Target, an Rrf2 family protein from Bacillota (possibly one domain of it): MKLSTKGRYGLRALIDLAQNSTEEPVSITSIAERQEISERYLEQLMSKLKKSGIVKSIRGAAGGYILARPMEEISVGDILRALEGSLDPVDCPGLLEEGCKSADSCVTKYVWKRINDSINRTVDEIRLDQLVKGGLEDGKIDIS
Starting minibinder, the first current lead: SESIDEILEALFARLDRAFVREVYQVVRDEARKAKKSDDSDDDDQRMIQDIIDRIFDFMRRFSG

Predicted structure:
């Protein structure tokens, strides 16, 4: 799986949001200061997370961001796909196109599909609450 | 735990190992199926090893 700077900083920002989420929205400025991310870049990350239904923006002077769904319903896979677009290690265009005729070519695409499915399954089994509560509570980060 | 850095370190370390293990198992399973159809050996093994090597080179970019 390819994790860009975008995926890494987006995970940091979202874990920070979840850790600091109380009754009030969490401001961009506070996340940016704690995580050492420029506010401009953080706004881009939060915009992608908002478009995917992971966070909501709250307007006004006391505004900021909140989670749009419970932490237990947000997987690491959801977060990374919102930020990266795809978690596939290889873009394999041929299986869906007309003209996939070579037996070797089809076998290779089948192998890639299995790998992609396995990777997506792995990240979809890890939820945000396990990251936040496991990091805040002893031994709760369970990745398998 | 305490810091987000520690959470991410633990997450990425486990994801890296899990990804490498999953990729290796999938490729080995498919290689065994191909070999079971009999025969040739050196050519099949070389092709499978080349696929494995290329996948691991791709995945190494995630183990920072």
């Amino acid at each position: 799986m390819k994790l860009s700077t975008k995926g890494r900083y987006g995970l940091r920002a979202l874990i920070d949001l979840a850790q600091n989420s109380t009754e009030e929205p969490v401001s961009i400025t506070s996340i940016a200061e704690r995580q050492e991310i420029s506010e401009r870049y953080l706004e881009q990350l939060m915009s992608k997370l908002k478009k995917s239904g992971i966070v909501k923006s709250i307007r006004g002077a006391a505004g900021g961001y909140i989670l749009a769904r419970p932490m237990e319903e947000i997987s690491v896979g959801d977060i990374l796909r919102a930020l990266e677009g795809s978690l596939d290690p290889v873009d394999c265009p041929g299986l869906l196109e007309e003209g996939c005729k070579s037996a070797d070519s089809c076998v290779t695409k089948y192998v890639w599909k299995r790998i992609n499915d396995s990777i997506n399954r792995t990240v979809d089994e890890i939820r945000l609450d396990q990251l936040v509560k496991g990091g805040l509570e002893d031994g709760k980060i369970d990745i398998s | 735990s305490e810091s987000i850095d520690e959470i991410l370190e633990a997450l990425f370390a486990r994801l890296d190992r899990a990804f490498v293990r999953e990729v290796y198992q999938v490729v080995r399973d498919e290689a065994r199926k191909a070999k079971k159809s009999d025969d040739s050996d050196d050519d099949d093994q070389r092709m499978i090893q080349d696929i494995i090597d290329r996948i691991f080179d791709f995945m190494r970019r995630f183990s920072g």

Rrf2 proteins are typically DNA-binding transcription regulators. The site studied here is mostly helical. The target's L11, I15, I115, I119, I126 and L131 offer greasy surface, R8, R12 and R114 add positive charge, and loop residues such as L3, P89 and I143 line the edges. The binder meets it with two helices joined by a loop. The long first helix carries I4, I7, L8, L11, F19, V26 and E30, while the second brings I55, F58, M59 and F62.

Structures and outcomes alike are computed, and nobody has measured whether any of these designs binds.

## Mutant 1: E2D, F19E, V26F

All three mutations fall on the binder's first helix. E2 shares a backbone-to-backbone hydrogen bond with the target's G135, F19 packs against M1 and I119, and V26 lies against R114 and I115.

In comparison to the current lead, the binder carrying E2D, F19E and V26F shows a predicted loss of affinity for the target. The lead is unchanged. The model gives no reliable placement for this mutant, so its new contacts are unknown. F19E puts a negative charge where an aromatic ring met greasy surface, which may contribute, but the three mutations can't be separated.

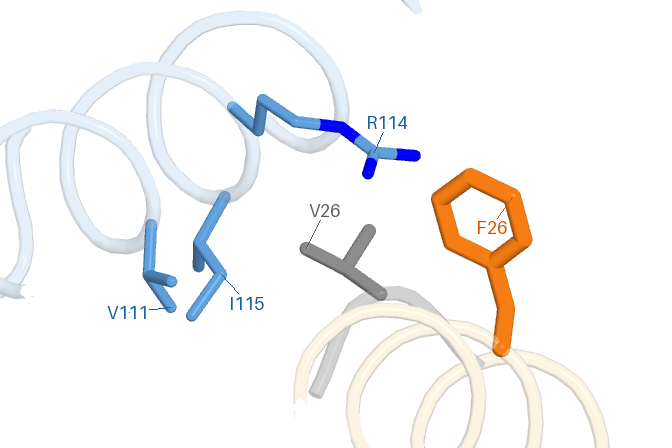
V26F near target residues V111, R114 and I115, laid onto the earlier design's pose, with the old side chain gray, the new one orange and the target's residues blue. In every panel, a dashed line is a polar contact in that particular model; a bond that most other predictions lack is treated as absent in the text.

## Mutant 2: E2R, L15M, M59F

E2 returns, with its backbone bond to G135. L15, midway along the first helix, has only light contact with the target's T122, V123 and I126. M59, on the second helix, packs against M1.

All told, the E2R, L15M, M59F variant is predicted to bind the target no differently, and the current lead stays. R2 finds no lasting partner, M15 settles against V123, and F59 keeps the contact with M1. Elsewhere, F19 gains I115 and F58 gains W112, while L8, V26 and E30 each lose a neighbor. These gains and losses may roughly cancel.

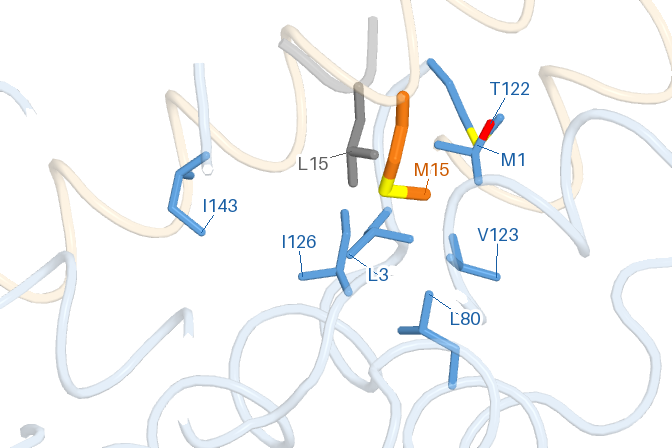
L15M with target residues M1, L3, L80, T122, V123, I126 and I143.

## Mutant 3: I4R, F19Y, D29P

I4, near the start of the first helix, nestles among the target's R12, I15, D16 and Q19. F19 covers M1 and I119. D29, near the helix's far end, forms a salt bridge with R114.

Summary for I4R, F19Y and D29P: a predicted setback. The lead is kept. Again the pose is too uncertain to read contacts from. D29P removes the charge that paired with R114, a plausible cost, though the trio doesn't show how much each mutation matters.

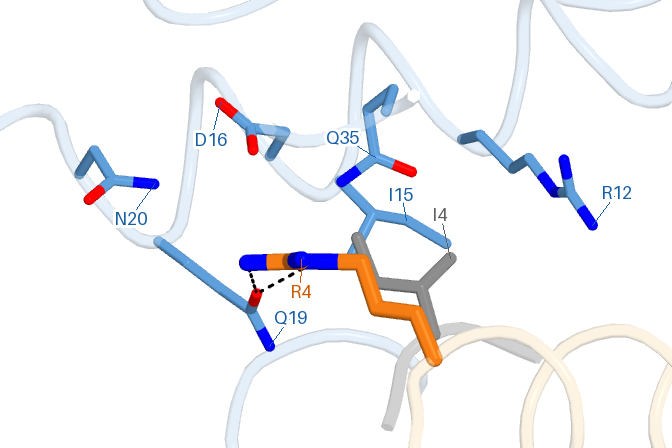
I4R with target residues R12, I15, D16, Q19, N20 and Q35.

## Mutant 4: L15P, K33I, F58L

L15 makes light contact with T122, V123 and I126. K33, at the end of the first helix, sits near R114, a residue of the same charge. F58, on the second helix, packs against the target's P89.

With the current lead as the baseline, L15P, K33I and F58L together lower predicted affinity for the target. The lead remains in place. There is no dependable pose to compare. Proline fits poorly in the middle of a helix, so L15P is a likely contributor, but the test doesn't isolate it.

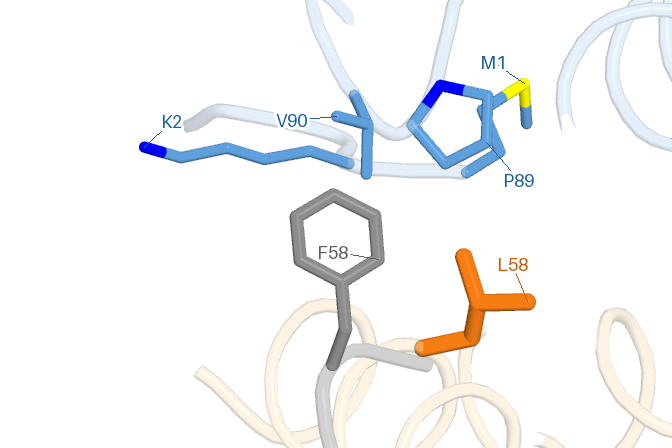
F58L near target residues M1, K2, P89 and V90, laid onto the earlier design's pose.

## Mutant 5: I7L, R14M, E22T

These three lie along the first helix. I7 packs against the target's I15, L131 and I141. R14's side chain hydrogen-bonds to the backbone of I143 and packs against that residue. E22 hydrogen-bonds to S118 and rests on it.

If I had to sum up I7L, R14M and E22T in a word, it'd be neutral, as a prediction. The lead doesn't change. The binder shifts in its pose: L7 keeps only L131, M14 moves to I126 and I141, and T22 retains both contacts with S118. L8 loses I15 and L11 loses L131. M14's greasy contacts may help offset these losses.

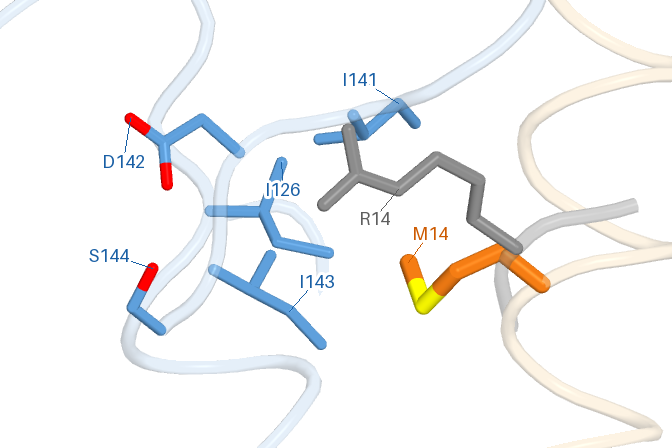
R14M with target residues I126, I141, D142, I143 and S144.

## Mutant 6: L11Y, D29R, E30R

L11 packs against the target's I126 and L131. Further along the same helix, D29 and E30 both form salt bridges with R114, and E30 also covers Y110 and V111.

In comparison to the current lead, the binder carrying L11Y, D29R and E30R shows a predicted loss of affinity for the target. The lead stands. The model offers no trustworthy pose. Two acids that paired with R114 become arginines, so repulsion is a reasonable suspect, though L11Y changes at the same time.

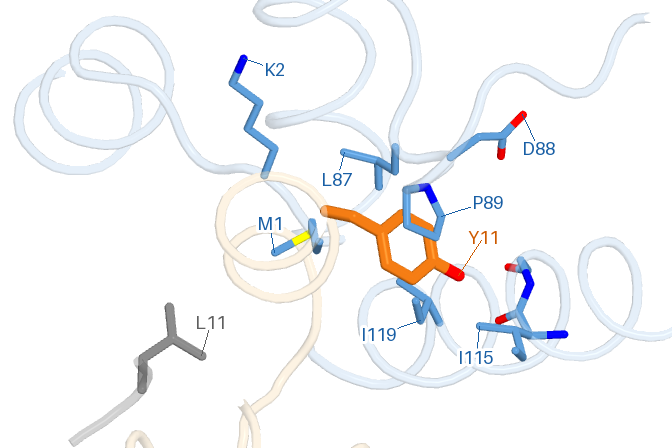
L11Y near target residues M1, K2, L87, D88, P89, I115, N116 and I119, laid onto the earlier design's pose.

## Mutant 7: R14E

R14 is tested alone. Its side chain hydrogen-bonds to the backbone of the target's I143 and packs there.

All told, the R14E variant is predicted to bind the target no differently, so the lead is kept. E14 only grazes I126. Meanwhile the binder's E9 forms a salt bridge with R8, E2 and A10 pack against L136, and I7 lets go of I15. The new contacts may make up for the lost ones.

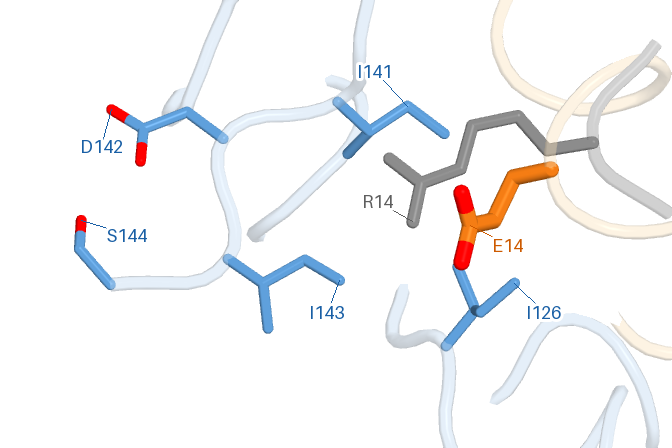
R14E with target residues I126, I141, D142, I143 and S144.

## Mutant 8: F62K

F62, near the end of the second helix, packs against the target's M1, K2 and L3.

Summary for F62K: a neutral change, by prediction. The current lead carries on. K62 keeps only a light touch on K2, and L8 loses I15. The contacts don't explain why giving up this packing costs nothing here.

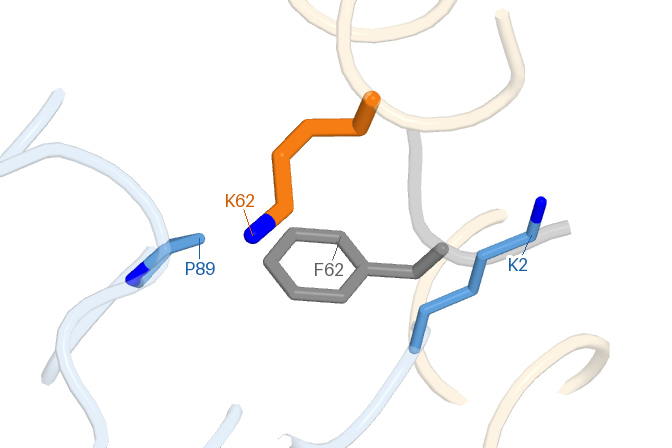
F62K with target residues K2 and P89, the old binder laid onto the new pose.

## Mutant 9: E2A, I55V, F62D

E2 has its backbone bond to G135, I55 on the second helix packs against the target's W112, and F62 covers M1, K2 and L3.

With the current lead as the baseline, E2A, I55V and F62D keep predicted affinity for the target at baseline. The lead is the same as before. A2 brushes Q19, V55 still packs against W112, and D62 has only faint contact with K2 and L3. Valine is nearly as greasy as isoleucine, which may be why W112 stays covered. The tolerance at 62 remains unexplained.

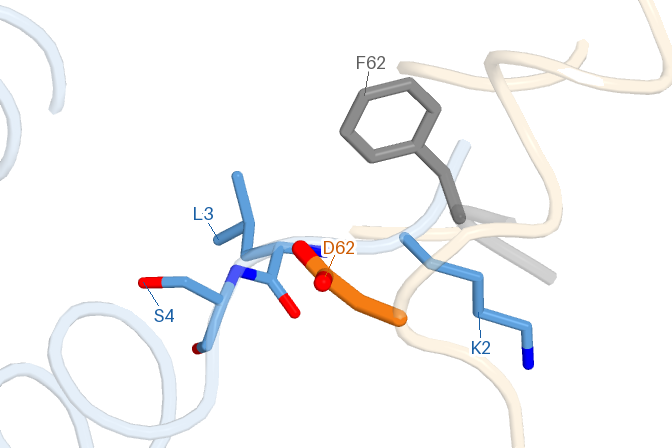
F62D with target residues K2, L3 and S4, the old binder laid onto the new pose.

## Mutant 10: E22R, V26I, F58W

E22 hydrogen-bonds to the target's S118 and packs on it, V26 lies against R114 and I115, and F58 rests on P89.

If I had to sum up E22R, V26I and F58W in a word, it'd be better, as a prediction. All three are carried forward in a new current lead. R22 hydrogen-bonds to T122 and forms a salt bridge with E125, despite the like charge of R121 nearby. I26 keeps both of V26's contacts. W58 spreads over L87, D88, P89 and I119, and its side chain hydrogen-bonds to D88's backbone. Tryptophan's larger aromatic surface may help, but the gain belongs to the trio.

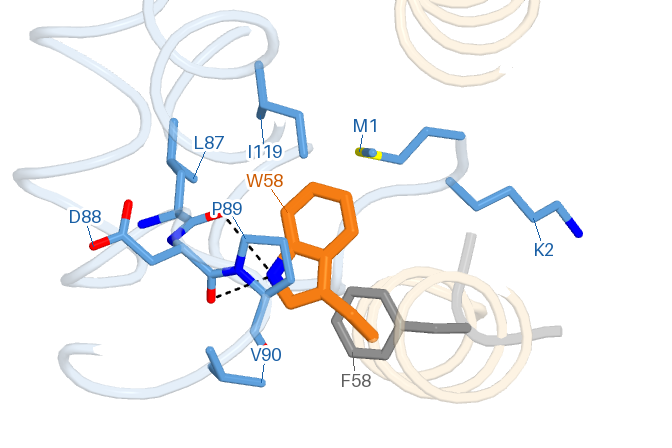
F58W with target residues M1, K2, L87, D88, P89, V90 and I119.

## Mutant 11: D16K, E30I, R54E

D16's side chain hydrogen-bonds to the backbone of the target's M1 and packs there. E30 covers Y110 and V111 and pairs with R114. R54, on the second helix, packs against V90 and W112.

In comparison to the current lead, the binder carrying D16K, E30I and R54E shows no predicted change in affinity for the target, and the lead is retained. K16 has no stable contact, I30 keeps V111 alone, and E54 only skims W112. F19 also loses T122 and V123. R14 gains I143 and a side-chain hydrogen bond to I141's backbone, and K33 no longer crowds R114. Relief of that like-charge contact may offset part of the loss.

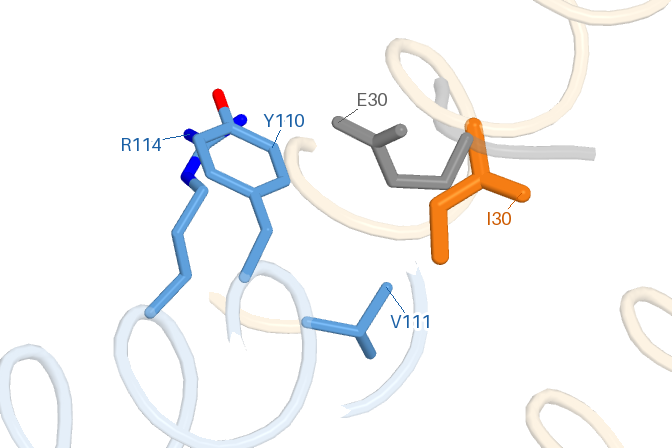
E30I with target residues Y110, V111 and R114.

## Mutant 12: L8V, D39K

L8 packs against the target's L11 and R12. D39, in the loop between the helices, has no steady contact.

All told, the L8V, D39K variant is predicted to bind the target more strongly. Both mutations join the current lead. V8 keeps L11 and R12 and adds R8, while K39 still touches nothing steadily. I4 gains Q35, E9 gains R8 and A18 gains I143, though F62 loses L87. The extra packing may account for the gain, but the pair leaves each mutation's share unknown.

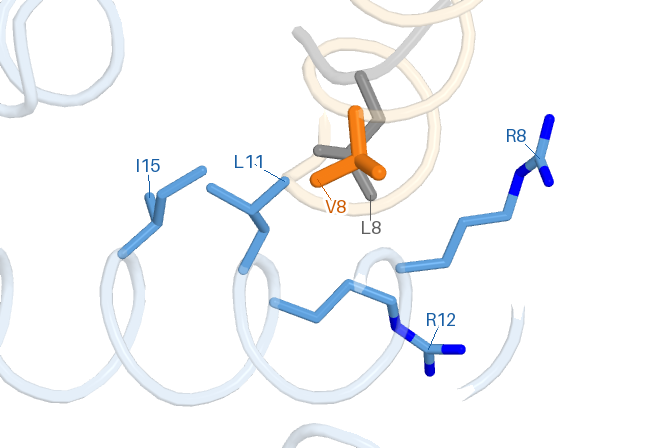
L8V with target residues R8, L11, R12 and I15.

## Mutant 13: D44L

D44, early in the second helix, sits near the target's D104, another negative charge.

Summary for D44L: a predicted improvement. It is carried forward. L44 itself makes no steady contact, but K39 now forms a salt bridge with D104, while I55 loses I115. Removing a negative charge beside D104 probably helps, and here the mutation stands alone.

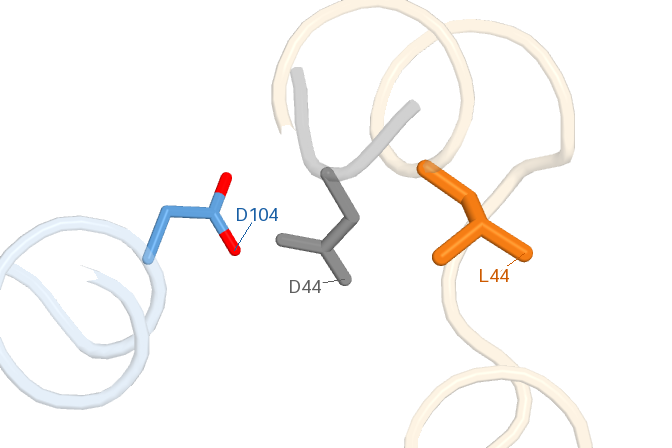
D44L with target residue D104.

## Mutant 14: E2G, I4V, V23I

In the current lead, E2's side chain hydrogen-bonds to the backbone of the target's L136, and E2 packs against E137 despite their like charges. I4 touches R12, I15, D16, Q19 and Q35. V23 packs against I115.

With the current lead as the baseline, E2G, I4V and V23I raise predicted affinity for the target. All three are kept. G2 has no steady contact, V4 holds on to R12, I15 and Q35, and I23 adds I119 to I115. Isoleucine's slightly larger greasy surface may contribute, though the trio shares the result.

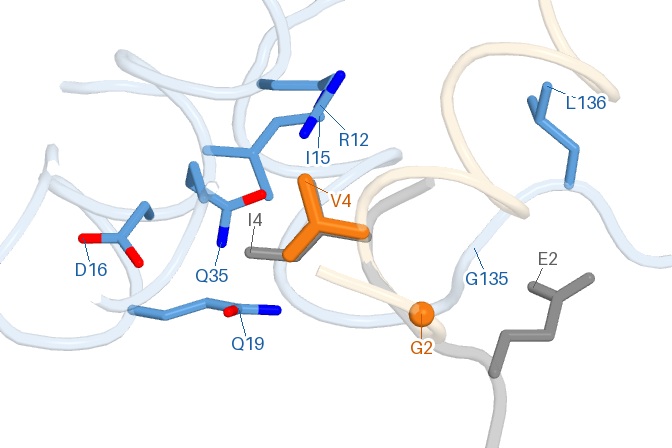
I4V and E2G with target residues R12, I15, D16, Q19, Q35, G135 and L136.

## Mutant 15: I55T, R61G, F62L

All three are on the second helix. I55 packs against the target's P89, W112 and I115. R61 lightly touches K2, L3 and S4. F62 covers L3 and L80, and its backbone hydrogen-bonds to S4.

If I had to sum up I55T, R61G and F62L in a word, it'd be worse, as a prediction. The lead holds. T55 only skims W112 and I115, G61 touches nothing steadily, and L62 keeps L3 and the backbone bond but loses L80. D5, F12 and D16 gain contacts elsewhere, while S63 loses its backbone bond to R8. Smaller side chains at 55 and 62 probably leave greasy surface less well covered.

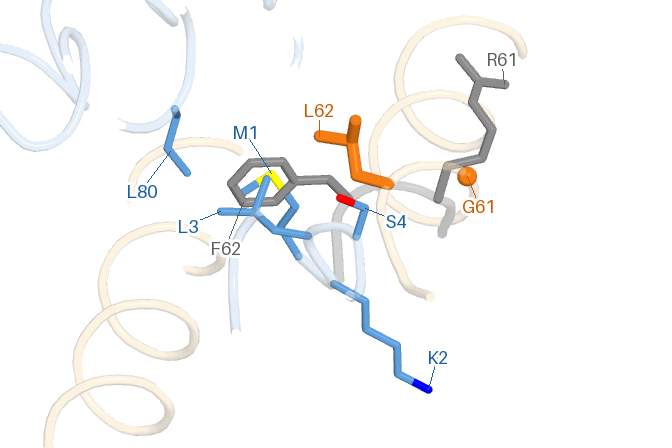
F62L and R61G with target residues M1, K2, L3, S4 and L80.

## Mutant 16: F62I

F62 is now tested alone in the current lead, where it packs against the target's L3 and L80 and its backbone bonds to S4.

In comparison to the current lead, the binder carrying F62I shows a predicted loss of affinity for the target. The lead is untouched. I62 makes only slight contact with L3 and S4, and K39 loses its salt bridge with D104. Isoleucine is smaller and lacks the aromatic ring, a likely part of the cost.

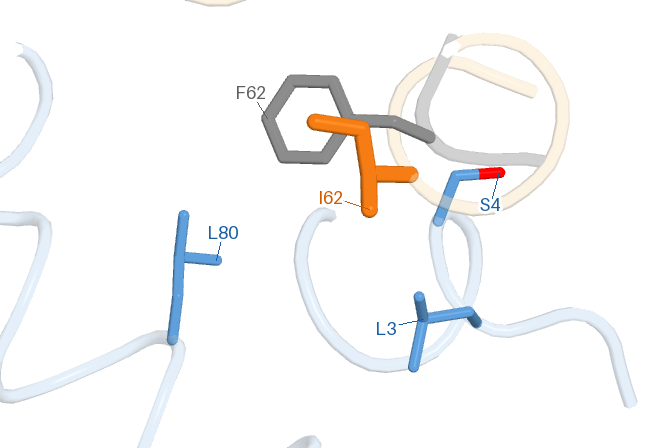
F62I with target residues L3, S4 and L80.

## Mutant 17: D5N, I26K, S63H

D5 lightly touches the target's R12, I26 packs against R114 and I115, and S63's backbone hydrogen-bonds to R8.

All told, the D5N, I26K, S63H variant is predicted to bind the target far more weakly, so the current lead stays. N5 still only grazes R12, K26 moves to S118, and H63 swaps its bond to R8 for packing against M1. E30 also loses its salt bridge with R114. A lysine placed near R114 may drive much of this through repulsion, though the mutations aren't separated.

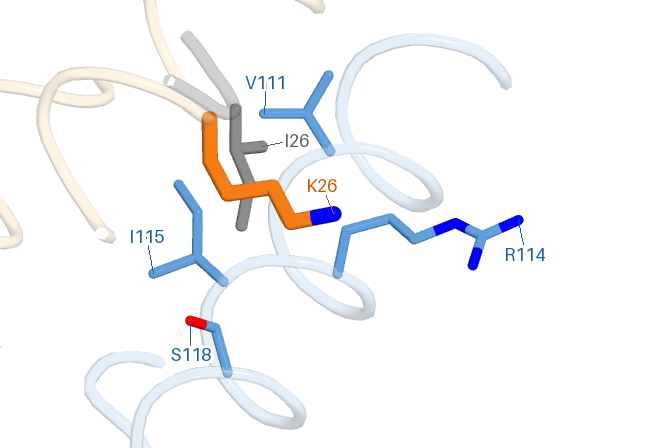
I26K with target residues V111, R114, I115 and S118.

## What this target wants from a binder

The overall best is the lead set by mutant 14, carrying E2G, I4V, L8V, E22R, V23I, V26I, D39K, D44L and F58W, and it is predicted to bind far more strongly than the start: SGSVDEIVEALFARLDRAFVRRIYQIVRDEARKAKKSDKSDDDLQRMIQDIIDRIFDWMRRFSG

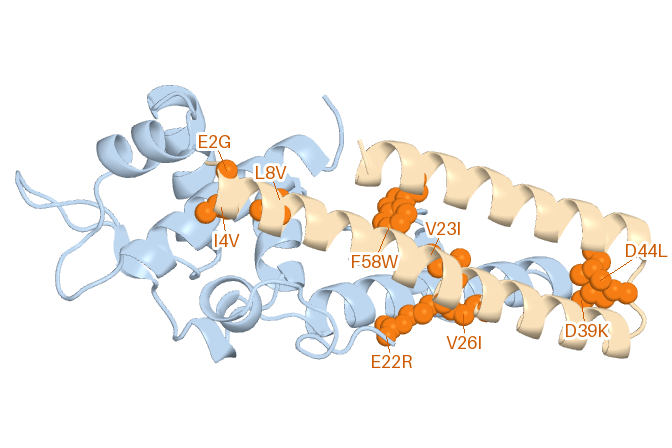
The whole final complex, with the target pale blue, the binder pale orange and the side chains that differ from the start shown as orange spheres.

The predictions favor a greasy stripe along the binder's first helix. Valine at 4 and 8 and isoleucine at 23 and 26 suit the surface formed by the target's L11, I15, I115 and I119. Arginine at 4 and phenylalanine or lysine at 26 appear only in losing combinations, as do both replacements of F19.

On the second helix, the predictions favor tryptophan at 58, over L87 and P89, and a greasy residue such as isoleucine at 55, against W112. Phenylalanine at 62 depends on context: lysine is tolerated there in the starting design, yet isoleucine alone costs affinity in the later lead.

Charge should complement the target. An acid at 30 can pair with R114. Isoleucine there is tolerated in one combination, while arginine appears in a losing one. Arginine at 22 can reach E125, and lysine at 39 can reach D104. The clearest charge lesson is to keep a negative residue away from position 44, near D104.

Positions 2 and 14 look more forgiving, since several replacements there leave the prediction level. Proline inside the first helix is best avoided, although both prolines tried came with other mutations.